# Nanobody design against a barstar domain protein

The target is the barstar (barnase inhibitor) domain-containing protein of Gandjariella thermophila.

Target sequence: MPSPPLLHARSVPYLVDEVNLAELRRYLDEARANVVEVDMAGATSVSDVIGAVRQALPFPEWCGLSWDSVEDAFEEIREAWRFPLVLILRGLPDLLRDRTHLGLETVIRFNSLEESFSLAGDQFVVVYAGTAWS

Starting nanobody, numbered sequentially along the chain: EVQLQASGGGFVQPGGSLRLSCAASGSTFSLGDVGWFRQAPGKEREFVSAILEMLGNKSYYADSVKGRFTISRDNSKNTVYLQMNSLRAEDTATYYCAPPDYLFNLHDDDYWGQGTQVTVSS

Here is the predicted structure of the unmutated complex.
């Protein structure tokens, strides 16, 4: 079965200006991808970031609000999520500007998570939507 | 496998400048994302700056160095630089360059190789 033409595994994140989100959503719908949007604006900690994702995607009840716990939960997360999955994250530019350590950790950790799904054969893609990517 | 090597440290007076270099040892592969970190005697390692190829070579800085330090990449030399201006005594530290995910292991001495010493003193 051919891959959707939509998004391919790559070593760099997808960065999208918010004015282009409507076009992106239409494209993802044609590819029949599951789309989840999470707003990280205002996050002050790793717990806030993971908590925001957890409100939109299922995690095991035992999974804590840390990246170590997410890593430990990876196989159960794989069973619970529906692929192809696109996670649209909003707010990374604000985190990188206002809480640089948290912003760096967030993008690095999601990139690592994307790679883990790719190695497992799941089509999971993260897209960072923002108003100031340039 | 790929090891990043920091160099260019030295002795400088307050207000002076110094440029550190980060290069890959034993490899021709591109450096990718690079972070600078430092550890002063008796203190925890801390983040200094990063240049993220994955975000289009955008640069980020700890508050303590913003406006004084500049990170840059020279692709022709496969090298990342940290230009340190307006140096202060509190910038005295061993400086390391490493992939930015070393941010998760600031307290684990086994992760960190040798660094380059910067000493700012009158």
């Amino acid at each position: 079965m051919p891959s959707p033409p939509l998004l391919h595994a790559r070593s760099v994140p997808y960065l999208v200006d918010e004015v282009n989100l409507a076009e992106l959503r239409r494209y993802l719908d044609e590819a029949r991808a599951n789309v989840v949007e999470v707003d990280m604006a205002g996050a002050t900690s790793v717990s806030d970031v993971i908590g925001a994702v957890r409100q939109a995607l299922p995690f095991p009840e035992w999974c804590g609000l840390s990246w170590d716990s997410v890593e430990d939960a990876f196989e159960e997360i794989r069973e619970a999520w529906r692929f192809p999955l696109v996670l649209i994250l909003r707010g990374l530019p604000d985190l990188l500007r206002d809480r640089t350590h948290l912003g760096l950790e967030t993008v690095i950790r999601f990139n690592s998570l994307e790679e883990s799904f790719s190695l497992a054969g799941d089509q999971f893609v993260v897209v960072y939507a923002g108003t100031a990517w340039s | 496998e790929v090891q990043l090597q920091a160099s260019g440290g030295g002795f400088v007076q307050p207000g002076g400048s110094l440029r550190l270099s980060c290069a890959a040892s034993g490899s021709t592969f591109s450096l990718g994302d690079v972070g600078w970190f430092r550890q002063a005697p008796g203190k925890e390692r801390e983040f200094v700056s990063a240049i993220l190829e994955m975000l289009g070579n955008k640069s980020y800085y700890a508050d303590s160095v913003k406006g004084r330090f500049t990170i840059s990449r020279d692709n022709s030399k496969n090298t990342v630089y940290l230009q340190m201006n307006s140096l202060r005594a509190e910038d005295t530290a061993t400086y390391y360059c490493a992939p930015p995910d070393y941010l998760f292991n600031l307290h684990d001495d086994d992760y960190w190789g040798q660094g380059t010493q910067v000493t700012v003193s009158s």

All structures and binding outcomes here are computed predictions, with no measurements behind them.

Round 1. The starting nanobody, the first template, receives K58I and F104Y. In CDR2, K58 lies against target W133 and hydrogen-bonds to its backbone; in CDR3, F104 rests on the target's helical E105, I108 and R109. Predicted binding is greatly reduced, and no reliable pose emerges. Either the lost hydrogen-bond donor or the added hydroxyl could be responsible.

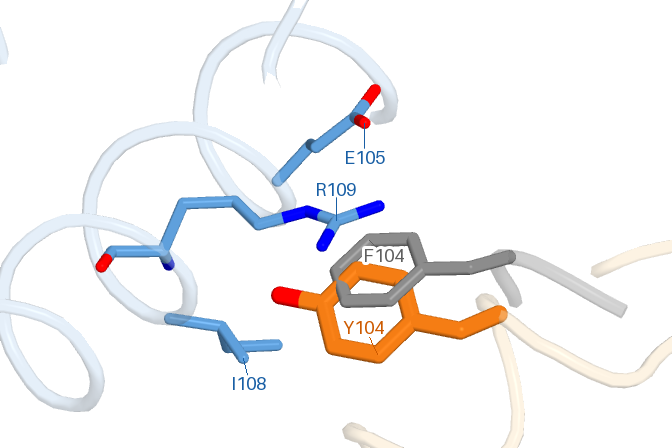
Binder F104Y beside target E105, I108 and R109, with the old side chain gray, the new one orange and target residues blue. Here and below, any dashes link polar atoms that lie close in one sampled model; the text follows the consensus of the predictions, so the two can differ.

Round 2. L55E and F104R put charges on the CDR2 residue touching target strand residue L15 and on the CDR3 residue over target I108. The calculation strongly disfavors the pair and finds no dependable placement. Covering these aliphatic target residues with charged groups probably costs too much desolvation.

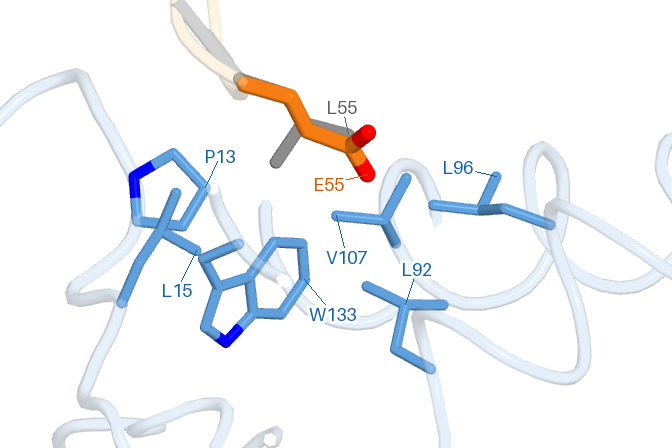
Binder L55E, overlaid on the template's pose, near target L15, L96, V107 and W133.

Round 3. L55K replaces the leucine against target L15, while F104Y again alters the ring on target E105, I108 and R109. The variant is a far poorer predicted binder, with no trustworthy pose. Lysine likely suits the nonpolar site no better than glutamate, although the tyrosine may share the blame.

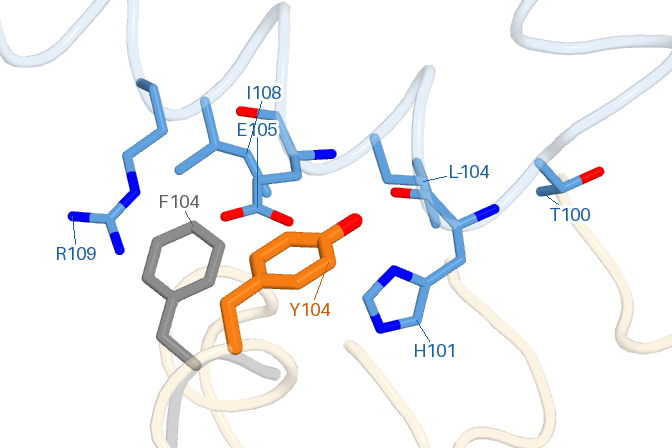
Binder F104Y, overlaid on the template's pose, near target E105, I108 and R109.

Round 4. L52P, L55I and L103V change three binder leucines, which touch target L104, L15 and H101 respectively. The set is predicted to be very harmful, and its placement is uncertain. All three replacements are nonpolar, so shape may be the problem: proline restricts the backbone, while isoleucine and valine branch close to it.

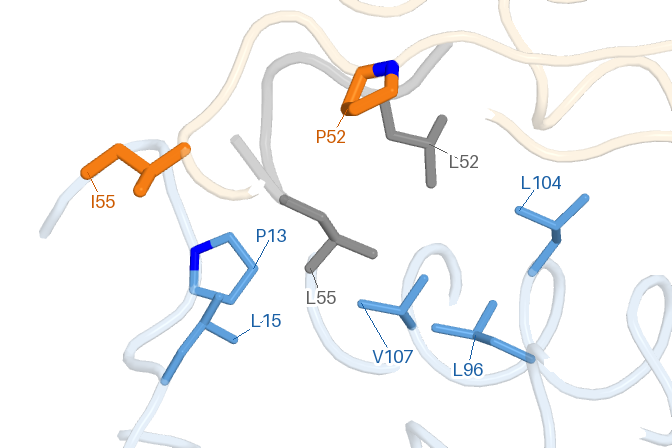
Binder L55I and L52P, overlaid on the template's pose, near target L15, V107 and L104.

Round 5. The same leucines, facing target L104, L15 and H101, now undergo L52F, L55G and L103R. This is predicted to weaken binding sharply, leaving no credible pose. Added bulk, a missing side chain and a new charge are all plausible causes. The starting design remains the template.

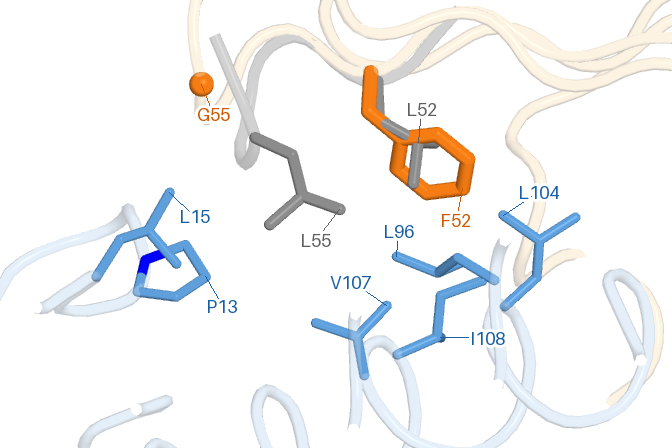
Binder L52F and L55G, overlaid on the template's pose, near target L15, V107 and L104.

Round 6. D101E lengthens a CDR3 residue that only grazes target I108, and F104L replaces the ring on target E105, I108 and R109. Predicted binding is greatly improved, and this variant becomes the template. Binder E101 now rests on I108, binder L104 keeps all three contacts, and binder L103 gains target E105. A longer reach and a smaller neighbor may together seat the loop better on the helix.

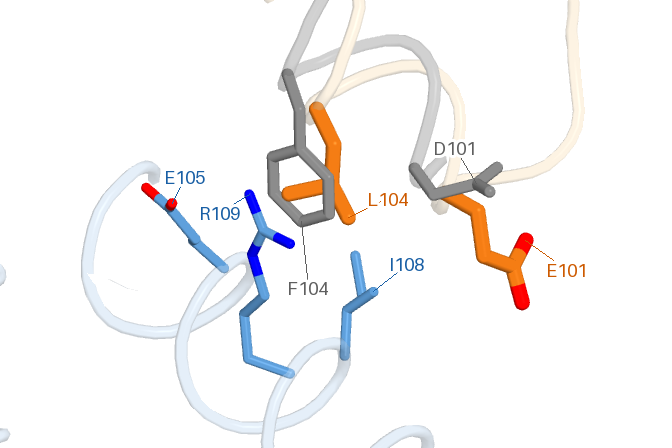
Binder F104L and D101E beside target E105, I108 and R109.

Round 7. E101I removes the acid beside target I108, and L103F enlarges a leucine that now touches target H101, L104, E105 and I108. The result is a much poorer predicted binder without a reliable pose. The ring may crowd a closely fitted site, or position 101 may need its polar tip.

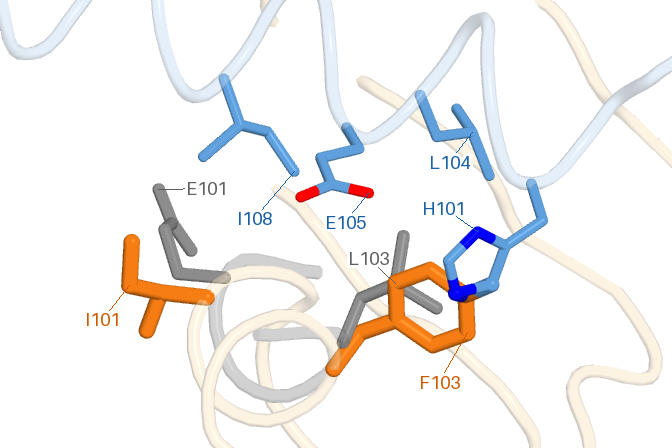
Binder L103F and E101I beside target H101, L104, E105 and I108.

Round 8. L55R is paired with L103F. Binder L55 now contacts target L15, V107 and W133, while binder L103 sits on target H101, L104, E105 and I108. Both mutations together are strongly disfavored by the calculation, which cannot settle on a pose. Arginine brings charge into hydrophobic surroundings, and the phenylalanine is again a suspect.

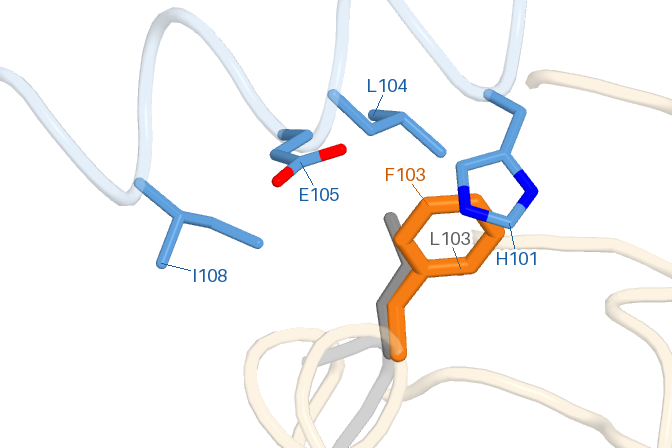
Binder L103F, overlaid on the template's pose, near target H101, L104, E105 and I108.

Round 9. M54F changes the CDR2 residue on target loop residue P13, and L104I reshapes the leucine on target E105, I108 and R109. Predicted binding drops steeply. Binder F54 adds target L15, but binder I104 retains only I108 and binder L55 loses target V107. Isoleucine's earlier branch may shorten its reach along the helix, while the ring may displace its neighbor.

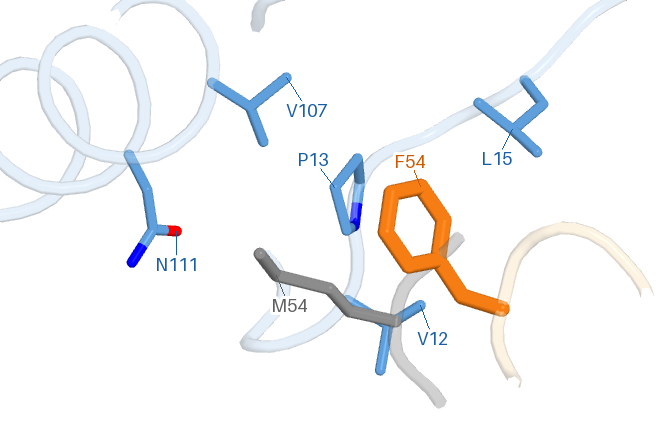
Binder M54F beside target P13, L15 and V107.

Round 10. K58N shortens the lysine lying on target W133, and Y102S trims a CDR3 tyrosine with no lasting target contact. The pair is predicted to be helpful and joins the template. Binder N58 only brushes target A132 and W133, and S102 makes no regular contact either. The contacts do not explain the gain, but the lysine's packing appears dispensable.

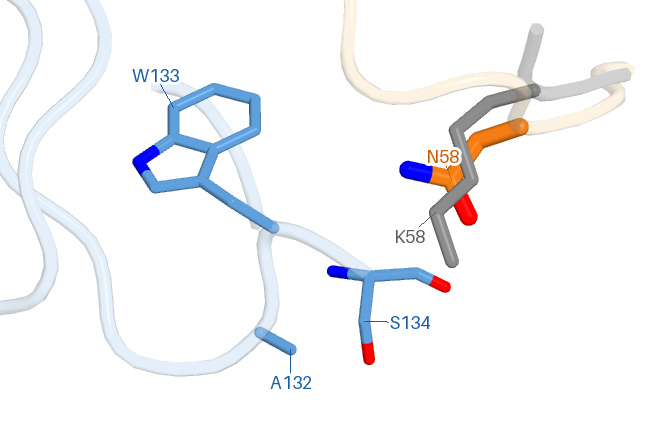
Binder K58N beside target A132, W133 and S134.

Round 11. The mutations are L55I, N58H and L103N. Binder L55 currently touches target L96, V107 and W133, N58 skims target A132 and W133, and L103 covers target H101, L104, E105 and I108. They are predicted to weaken binding severely, and no convincing pose results. Asparagine probably makes a poor cover for the target's L104 and I108, though the other changes may contribute.

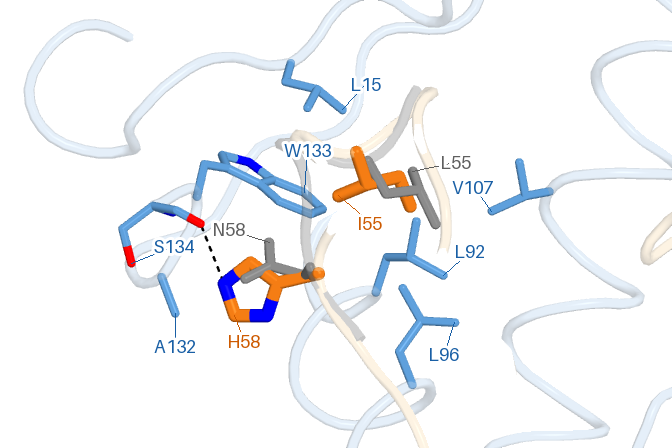
Binder L55I and N58H near target L96, V107, A132 and W133.

Round 12. M54W, L55F and N58H place three rings in CDR2, at positions facing target P13, the L96/V107/W133 cluster and A132/W133 respectively. Predicted binding is much reduced. Binder W54 adds target L15 and V107, F55 trades V107 for L15, and H58 grazes target W133 and S134. Binder L52 also gains target L104, and Y60 gains R97. The extra contacts do not account for the loss; the rings may strain the fit.

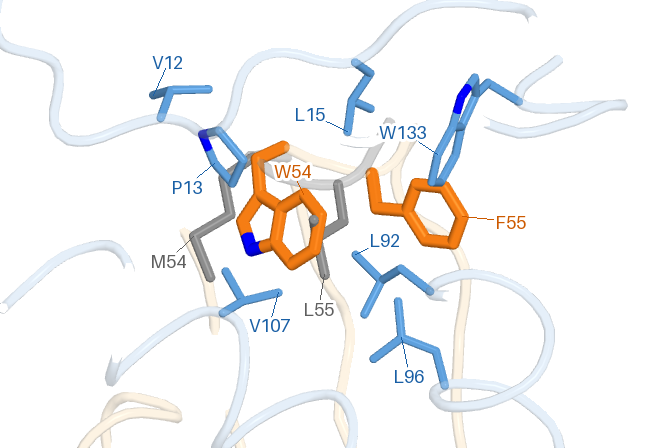
Binder L55F and M54W near target P13, L15, L96, V107 and W133.

Round 13. G56N and N58D alter residues that lightly touch target L15/W133 and A132/W133, while L103W replaces the leucine on target H101, L104, E105 and I108. This variant is a far poorer predicted binder. Binder N56 and D58 stay peripheral, W103 keeps only target L104 and I108, and binder L55 gives up V107 and W133 for L15. New contacts from binder F37 to target H101 and L52 to target L104 suggest that the nanobody shifts, perhaps to accommodate the indole.

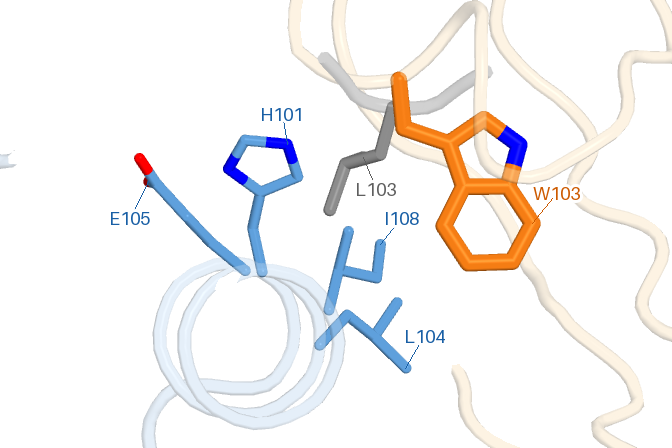
Binder L103W beside target H101, L104, E105 and I108.

Round 14. N58R lengthens the residue skimming target A132 and W133, and L104F restores the original ring over target E105, I108 and R109. The combination is predicted to be very harmful. Binder R58 packs against W133 and hydrogen-bonds to its backbone, and F104 keeps the leucine's partners. However, binder L103 loses target E105 and I108, and L55 loses L96, despite other gains in CDR2. Read with round 6, this suggests that a ring at 104 holds binder L103 away from the helix.

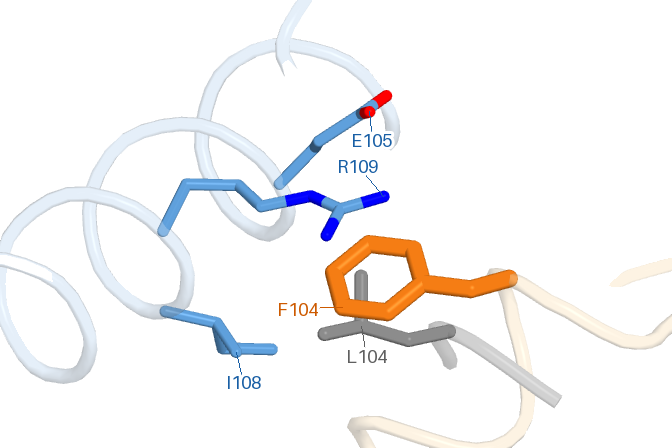
Binder L104F beside target E105, I108 and R109.

Round 15. N58D adds a charge near target A132 and W133, and E101N shortens and neutralizes the residue on target I108. The calculation disfavors this by a wide margin. Binder N101 still touches I108 and D58 grazes target W133 and S134, but binder L55 loses W133. These small shifts explain little, and either change in charge might matter.

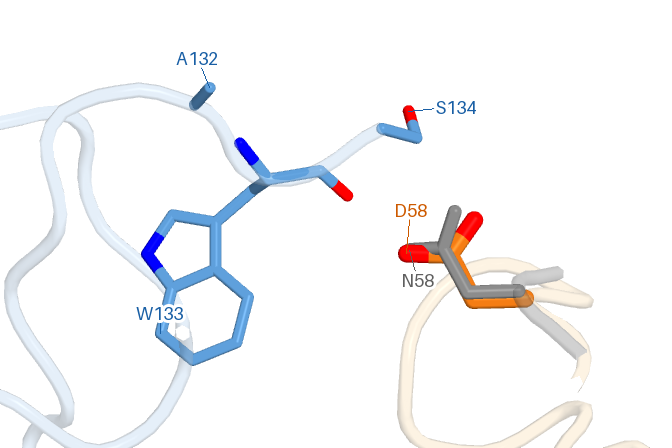
Binder N58D beside target A132, W133 and S134.

Round 16. F29Y in CDR1 and N105H in CDR3 change residues without persistent target contacts, and P100I replaces a proline that just reaches target I108. The set is predicted to strengthen binding and is kept. Binder I100 now packs against I108 and M54 gains target V107, while Y29 and H105 remain off the interface. Better burial of I108 is a plausible reason, although no variant isolates it.

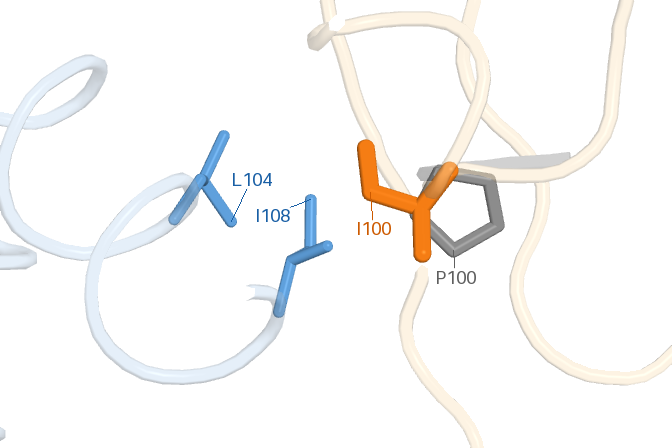
Binder P100I beside target L104 and I108.

The round 16 design is the best overall and a far better predicted binder than the start, with a confidently modelled interface. It carries F29Y, K58N, P100I, D101E, Y102S, F104L and N105H.

Final sequence: EVQLQASGGGFVQPGGSLRLSCAASGSTYSLGDVGWFRQAPGKEREFVSAILEMLGNNSYYADSVKGRFTISRDNSKNTVYLQMNSLRAEDTATYYCAPIESLLHLHDDDYWGQGTQVTVSS

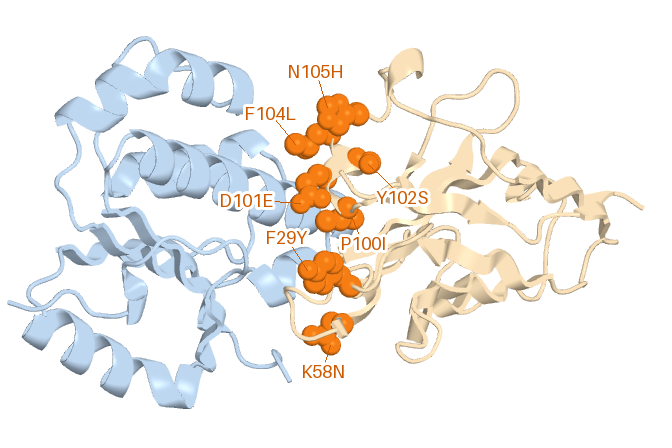
The final complex, with the target pale blue, the binder pale orange and the mutated side chains as orange spheres.

The predictions favor medium-sized nonpolar side chains on two patches of this target. On the helical face around target I108, binder I100, L103 and L104 converge, with L103 also covering target H101, L104 and E105, and binder L104 reaching E105 and R109. On the second patch, binder L55 fits among target L15, L96, V107 and W133, while M54 covers P13 and V107. The framework supports both, with binder F47 on target T100 and L104, Y60 on L96, and K66 hydrogen-bonded to the backbone of R97.

At the edges, the calculation favors designs with asparagine at binder position 58 and glutamate at 101, and a hydrogen bond to target W133 appears unnecessary. It disfavors every variant that replaces binder L55 or L103, even with another aliphatic residue, and those that introduce rings at 54 or 104 or a charge at 104. Because mutations always came in groups, these preferences are inferences, but they point to keeping the leucines and avoiding charge or extra bulk in the core of the interface.